The target is a carrier domain-containing protein from Dictyobacter.

Target sequence: MTHNSREQDIYPRVATIIRHQVDEDDEITLDTDLLTDLGIESLSFIEIGLAMEKAFGQQFPIADLKRCTTVGDLVQLVIKKVPEEEAASK

Starting binder sequence: QSAARRPLRQLQALYNYADRQIMNLENMIEEVEREEVEDEEERREQEERLRELREQRDFLREVKKMLKKLMKRLIERMRRDRDDDRDRRRRRR

Folding the sequences together gives this model.
């Protein structure tokens, strides 16, 4: 499994989800802090969780989402939970 | 969209999502509660884990309360708008 390759594929989708929730055009990177840089809390956090479930077809336990502090943490969570595609099944 | 509205369907979807997550947390709490612990350190770890899970469950319960209030306000606004339309029709003569 090529960890960085999947990061490049998944990051834009996560970033798009986040931009919709914070309603800003600010630069987002893997190091962006969800709470302190973007102000994501309470309802916005739940909205992001639901949007991620819809986008990636996987349920993400709230306990795992709450451990994420940066955008990069969310991307890594997706990598762990979303199966590699069938074409790359080795 | 700093002023983005959440239609009733979106609020309902968020409510259902929170409810599913609460059910997952309740299952996890039951699993941790069933764990046999052999010493005080393991018991402290179990109690800390339970506290964390229960805090997350309580957080989601508050989210559900907020969503329910928002949905009630939206439904009441839609009902008032319908009633106003009916009242305007009665005044046309």
């Amino acid at each position: 499994m090529t960890h960085n390759s999947r990061e490049q594929d998944i990051y834009p989708r996560v970033a798009t989800i986040i931009r919709h929730q914070v309603d800003e055009d600010d630069e987002i990177t893997l190091d962006t802090d969800l709470l302190t840089d973007l102000g994501i809390e309470s309802l916005s956090f739940i909205e992001i969780g639901l949007a991620m479930e819809k986008a990636f077809g996987q349920q993400f336990p709230i306990a795992d989402l709450k451990r994420c502090t940066t955008v990069g943490d969310l991307v890594q969570l997706v990598i762990k939970k979303v199966p590699e595609e069938e074409a790359a099944s080795k | 969209q700093s002023a983005a509205r959440r239609p009733l369907r979106q609020l309902q979807a968020l409510y259902n999502y929170a409810d599913r997550q609460i059910m997952n947390l309740e299952n996890m709490i039951e699993e941790v509660e069933r764990e046999e612990v052999e010493d005080e350190e393991e018991r402290r770890e179990q109690e800390e884990r339970l506290r964390e899970l229960r805090e997350q469950r309580d957080f989601l319960r508050e989210v559900k309360k907020m969503l329910k209030k928002l949905m009630k306000r939206l439904i009441e606004r839609m009902r008032r708008d319908r009633d106003d339309d009916r009242d305007r029709r009665r005044r046309r003569r």

All structures and changes in binding described here are computed predictions, not measurements.

Q: What happens when the binder's first helix takes L14→F and N24→K?

A: The variant ranks worse than the starting design, which remains the reference. Binder L14 lies against target I46, E47 and L50, while N24 only grazes target Q59. The variant cannot be placed reliably, so its contacts are unknown. A phenyl ring may be too bulky for the leucine's space, but the lysine could also be responsible.

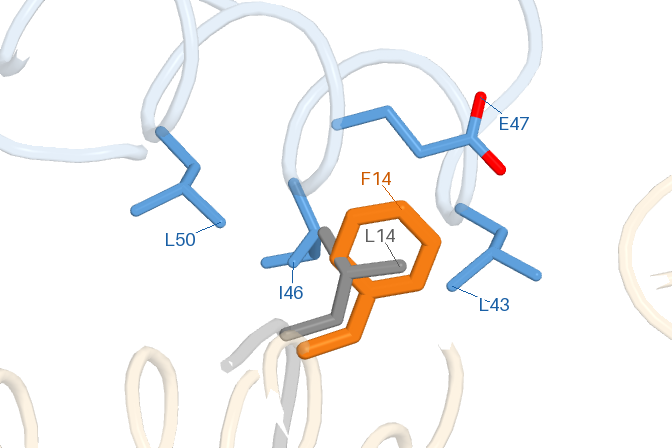
L14→F beside target L43, I46, E47 and L50, with the old side chain in gray, the new one in orange and the target in blue. Each close-up shows one of several predicted models, with close polar atoms joined by dashes; the text counts only contacts that most of the models share.

Q: How does F59→L, in the binder's second helix, fare?

A: It ranks about the same and is not kept. The phenylalanine rests against target S42 and I46, whereas the smaller leucine only brushes target S42 and K66. The ring's packing appears to be dispensable in this design.

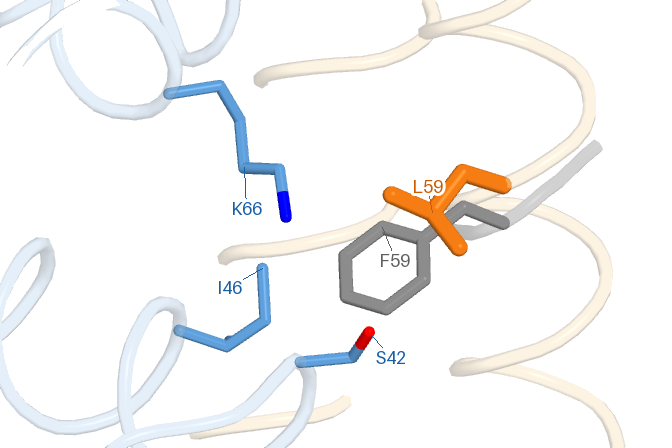
F59→L with target S42, I46 and K66.

Q: What does V63→Q do in the same helix?

A: This variant is predicted to bind more tightly and becomes the reference. Valine touches target I46. Glutamine keeps that contact, reaches target S42 and forms a hydrogen bond to the backbone of target L43. The gain plausibly comes from a longer side chain that both packs and offers a polar tip to the main chain.

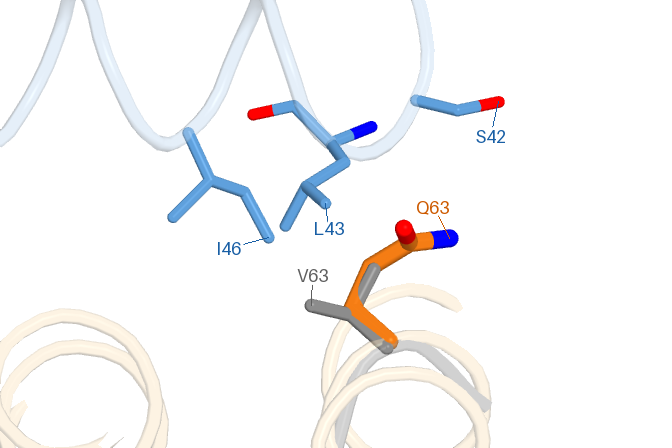
V63→Q with target S42, L43 and I46.

Q: What follows from Q10→H in the first helix together with Q56→L in the second?

A: The pair ranks far better, and both replacements join Q63 in the new reference. Histidine preserves the glutamine's hydrogen bond to target E47 and also leans against that residue. At binder position 56, leucine keeps the contact with target A63 and adds target K66, whose long carbon stem can suit a nonpolar neighbor. Both extend the packing, so neither can take sole credit.

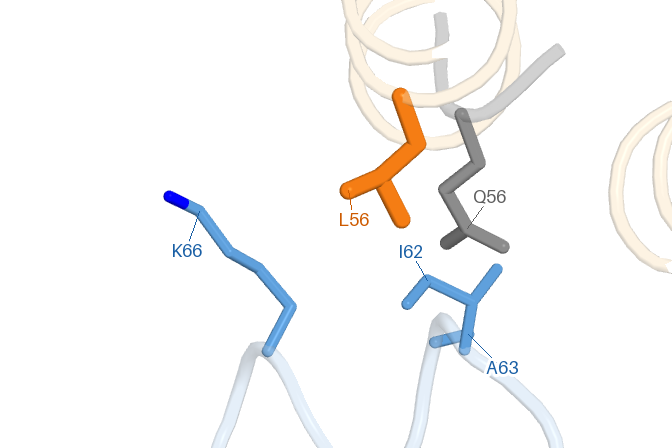
Q56→L with target I62, A63 and K66.

Q: How do R20→K in the first helix and L67→F in the second compare with the reference?

A: Predicted binding is weaker, and neither is carried forward. Lysine retains the arginine's salt bridge with target E53 but loses its contact with target Q59, while binder position 67 shifts from target L43 to I46. Binder N24 gains a hydrogen bond to target Q59, yet binder Y17, L25 and F59 lose touch with target E53, I62 and F45, respectively. These scattered losses suggest a disturbed fit, which either replacement could cause.

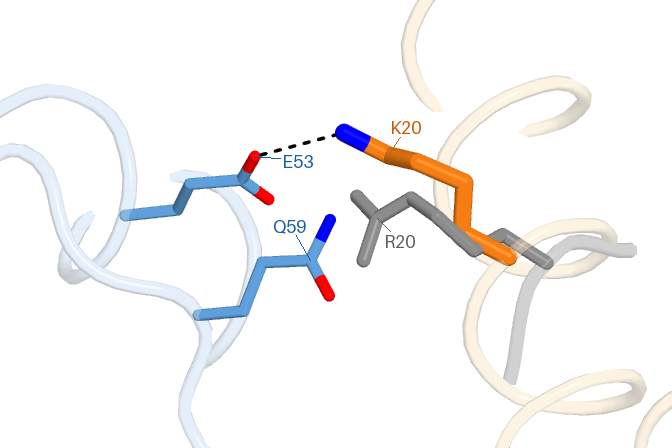
R20→K with target E53 and Q59.

Q: What about Q21→N in the first helix, with R92→K near the binder's C-terminus?

A: The variant ranks far worse, so the reference stands. Binder Q21 hydrogen-bonds to the backbone of target F60 and I62. Asparagine, one carbon shorter, still contacts and bonds to I62 but misses F60. Binder Y17 takes over the F60 bond and touches target I62, while binder L25 and F59 lose target I62 and F45. Position 92 has no lasting target contact with either side chain, so the shortened amide is the likelier cause.

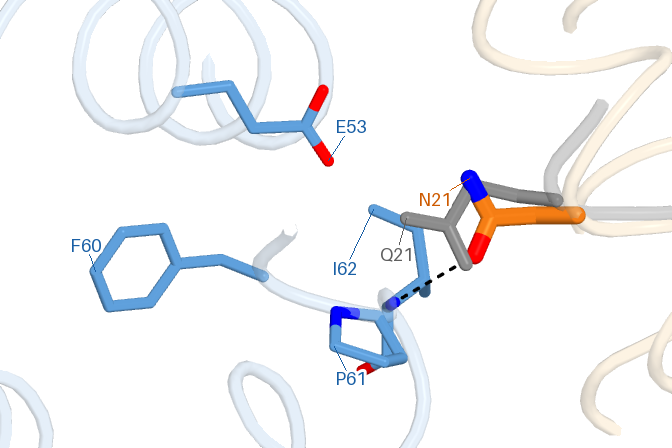
Q21→N with target E53, F60, P61 and I62.

Q: And if Q21→N is paired with D39→A, in the binder's loop?

A: This combination is also predicted to bind far more weakly and is dropped. No dependable bound structure emerges. Binder D39 makes no persistent contact with the target, so the shared asparagine again draws suspicion, although changing the loop might affect how the helices sit.

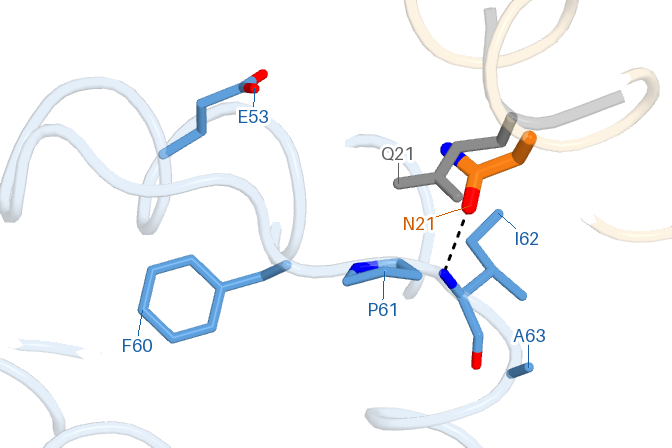
Q21→N with target E53, F60, P61, I62 and A63.

Q: What is the effect of H10→Y in the binder's first helix?

A: The ranking is essentially unchanged, and H10 stays. Tyrosine, like histidine, lies against target E47 and hydrogen-bonds to it. Either ring seems able to supply a flat surface and a donor for the carboxylate.

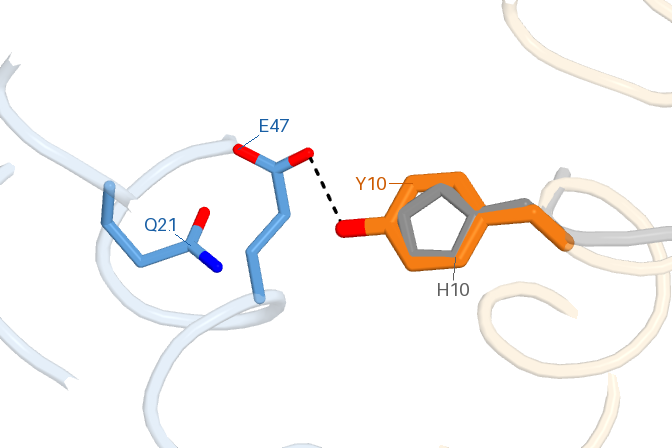
H10→Y with the target's Q21 and E47.

Q: How does the first helix respond to L14→M and Y17→R?

A: The variant ranks far worse and is set aside, with no trustworthy placement on the target. In the reference, binder L14 and Y17 together cover target I46, E47, G49, L50 and E53. Glycine has no side chain, so G49 leaves room for a broad ring to approach the helix. Charged arginine and flexible methionine may cover this partly nonpolar surface poorly, though their effects cannot be separated.

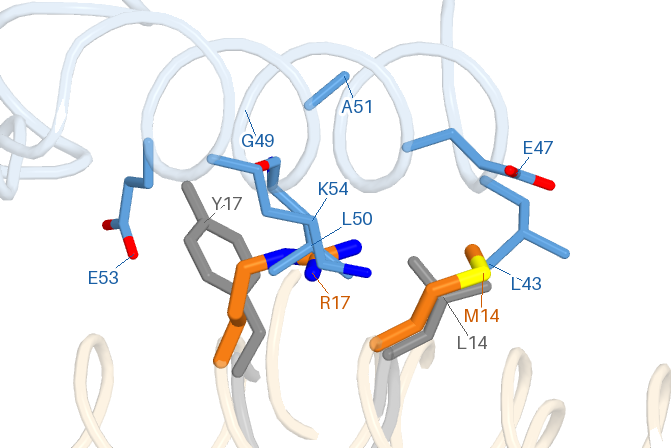
Y17→R and L14→M, laid onto the earlier design's pose, with target L43, E47, G49, L50, A51, E53 and K54.

Q: What comes of Y17→N in the first helix with Q63→L in the second?

A: Predicted binding is far weaker, and the reference is retained. The new arrangement is too uncertain to read contacts from. Asparagine is probably too small to cover what the tyrosine does, and leucine's side chain cannot make the glutamine's hydrogen bond to the backbone of target L43. Either loss could matter.

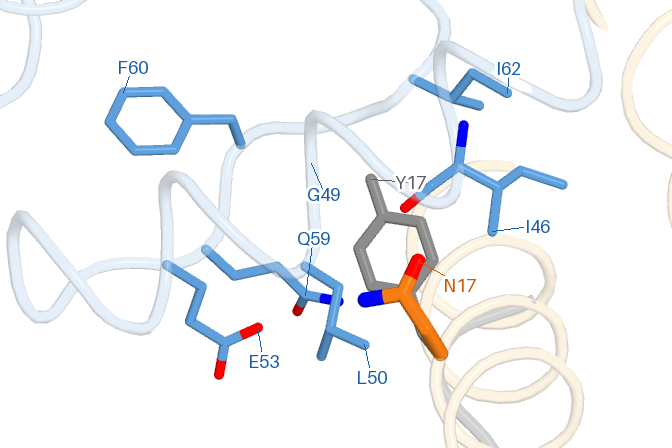
Y17→N with target I46, G49, L50, E53, Q59, F60 and I62.

Q: Where does the binder stand with Y17→G and F59→L?

A: It ranks far worse, lacks a reliable bound position and is discarded. Glycine removes the tyrosine ring entirely and tends to destabilize helices. F59→L alone made little difference earlier, which points toward position 17. That was a different reference, however, and binder F59 now touches target F45 as well as S42 and I46.

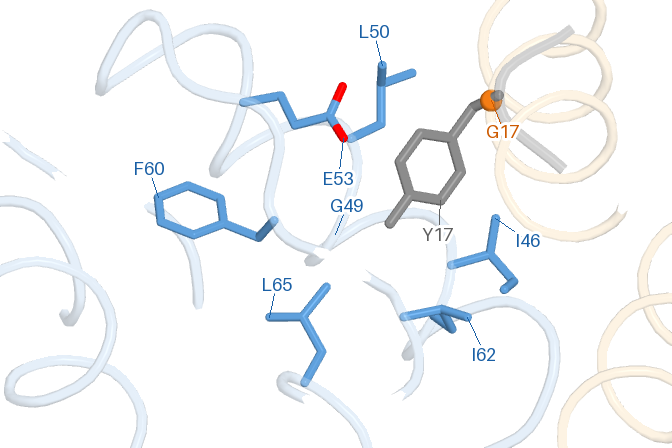
Y17→G, laid onto the earlier design's pose, with target I46, G49, L50, E53, F60, I62 and L65.

Q: What does L56→E do in the binder's second helix?

A: This single replacement is predicted to bind far more weakly, so L56 stays. The leucine sits against target A63 and K66. Glutamate might seem a natural partner for that lysine, but no convincing complex is predicted. Since neutral glutamine could sit here in earlier designs, a likely explanation is the cost of partly burying a negative charge.

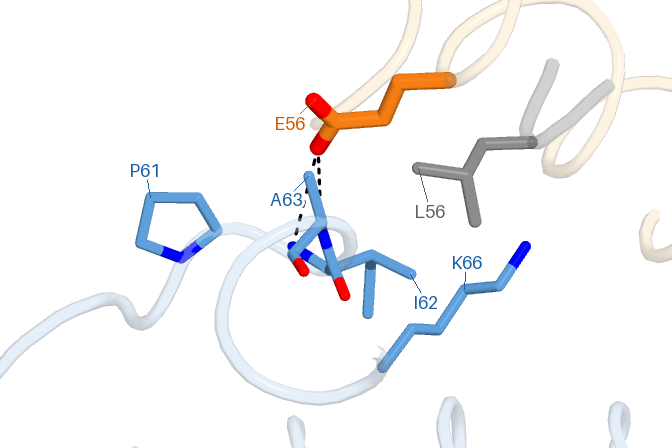
L56→E with target P61, I62, A63 and K66.

Q: How do R9→T and Q12→E in the first helix affect the design?

A: It ranks about level with the reference, which is kept. Neither binder position holds a contact with the target before or after, which may be why the shift toward negative charge is tolerated.

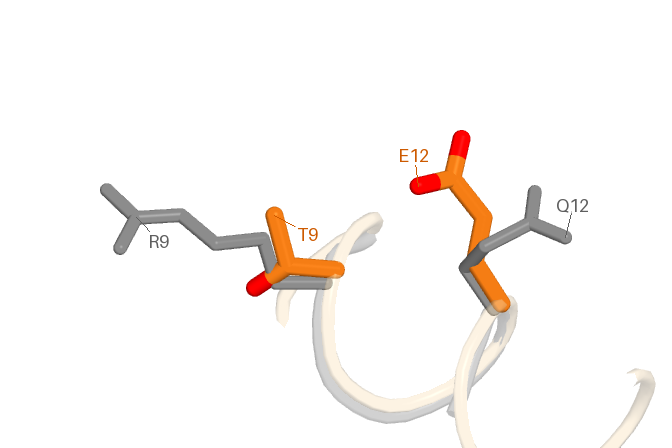
R9→T and Q12→E, with no target residue close enough to be drawn.

Q: What happens with L53→Y in the binder's second helix?

A: Predicted binding stays about the same, and the replacement is not adopted. Leucine only skims target A63, whereas tyrosine settles against it, and binder M66 gains contact with target L43. The contacts do not explain why the extra packing brings no benefit.

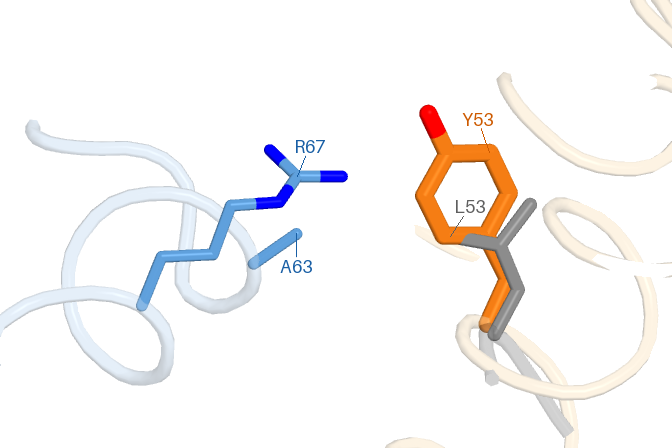
L53→Y with target A63 and R67.

Q: How does the binder fare with Q21→N alone?

A: It ranks worse, so Q21 is kept. As before, asparagine holds on to target I62 but loses the backbone bond to target F60, which passes to binder Y17. The tyrosine also meets target I62, and binder L25 and F59 again lose target I62 and F45. Isolated like this, the replacement suggests that glutamine's reach matters. The contacts do not explain the larger drops with R92→K or D39→A.

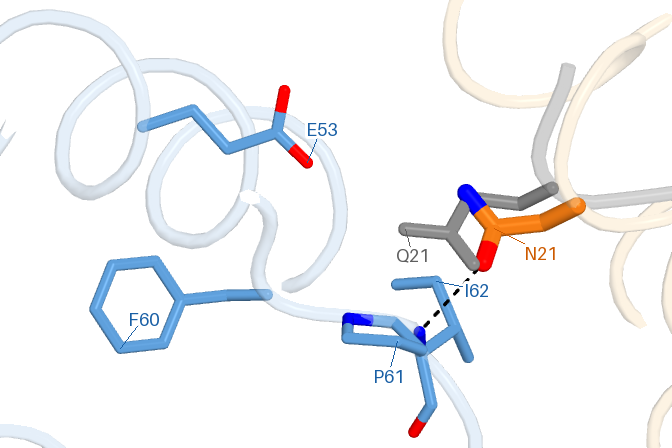
Q21→N on its own, with target E53, F60, P61 and I62.

Q: What results from Y17→E and Q21→A, both in the first helix?

A: The variant ranks far worse and is not kept. Its position on the target is unresolved. Glutamate replaces the ring with a negative charge near target E53, and alanine's side chain cannot bond to the backbone of target F60 or I62. Both changes could contribute.

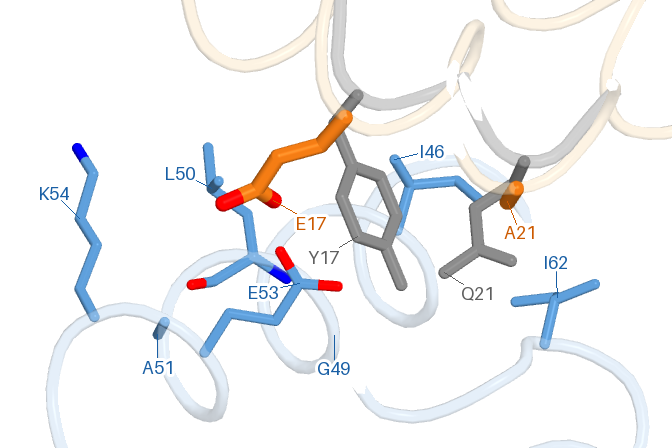
Y17→E and Q21→A, laid onto the earlier design's pose, with target I46, G49, L50, A51, E53, K54 and I62.

The best design overall carries Q10→H, Q56→L and V63→Q. It ranks far better than the start, and its interface is predicted with confidence.

Final binder sequence: QSAARRPLRHLQALYNYADRQIMNLENMIEEVEREEVEDEEERREQEERLRELRELRDFLREQKKMLKKLMKRLIERMRRDRDDDRDRRRRRR

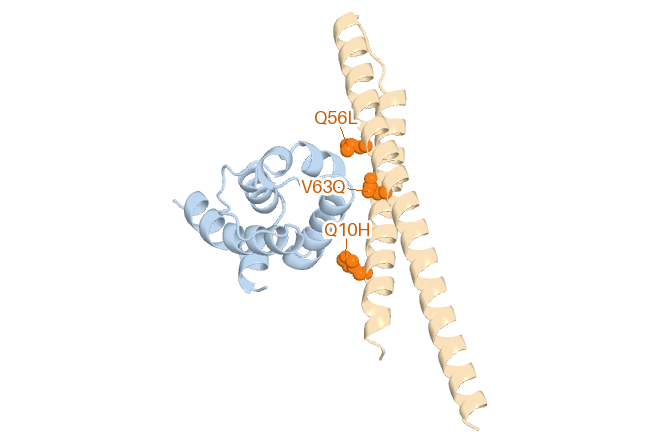
The whole final complex, with the target in pale blue, the binder in pale orange and the side chains that differ from the start as orange spheres.

Q: What does this target want from a binder?

A: The predictions favor a nonpolar center combined with well-placed hydrogen bonds. Binder L14 and Y17 cover the target helix around I46, G49 and L50, while binder L25, F59, L60 and L67 add packing across target L43, F45, I46 and I62. Every variant that replaces L14 or Y17 ranks lower, though each also carries another replacement.

Glutamine is favored at binder positions 21 and 63, where it reaches the target backbone at F60 and I62, and at L43, respectively. Binder position 10 accepts a hydrogen-bonding ring, histidine or tyrosine, against target E47, and position 56 suits leucine against target A63 and K66. Binder R20 and E52 form salt bridges with target E53 and R67, although their individual value is untested.

The predictions argue against shortening binder Q21 or putting glutamate at position 56 and, less directly, against giving up the ring at position 17. Binder positions 9, 12 and 53 tolerate the replacements tried but gain nothing from them.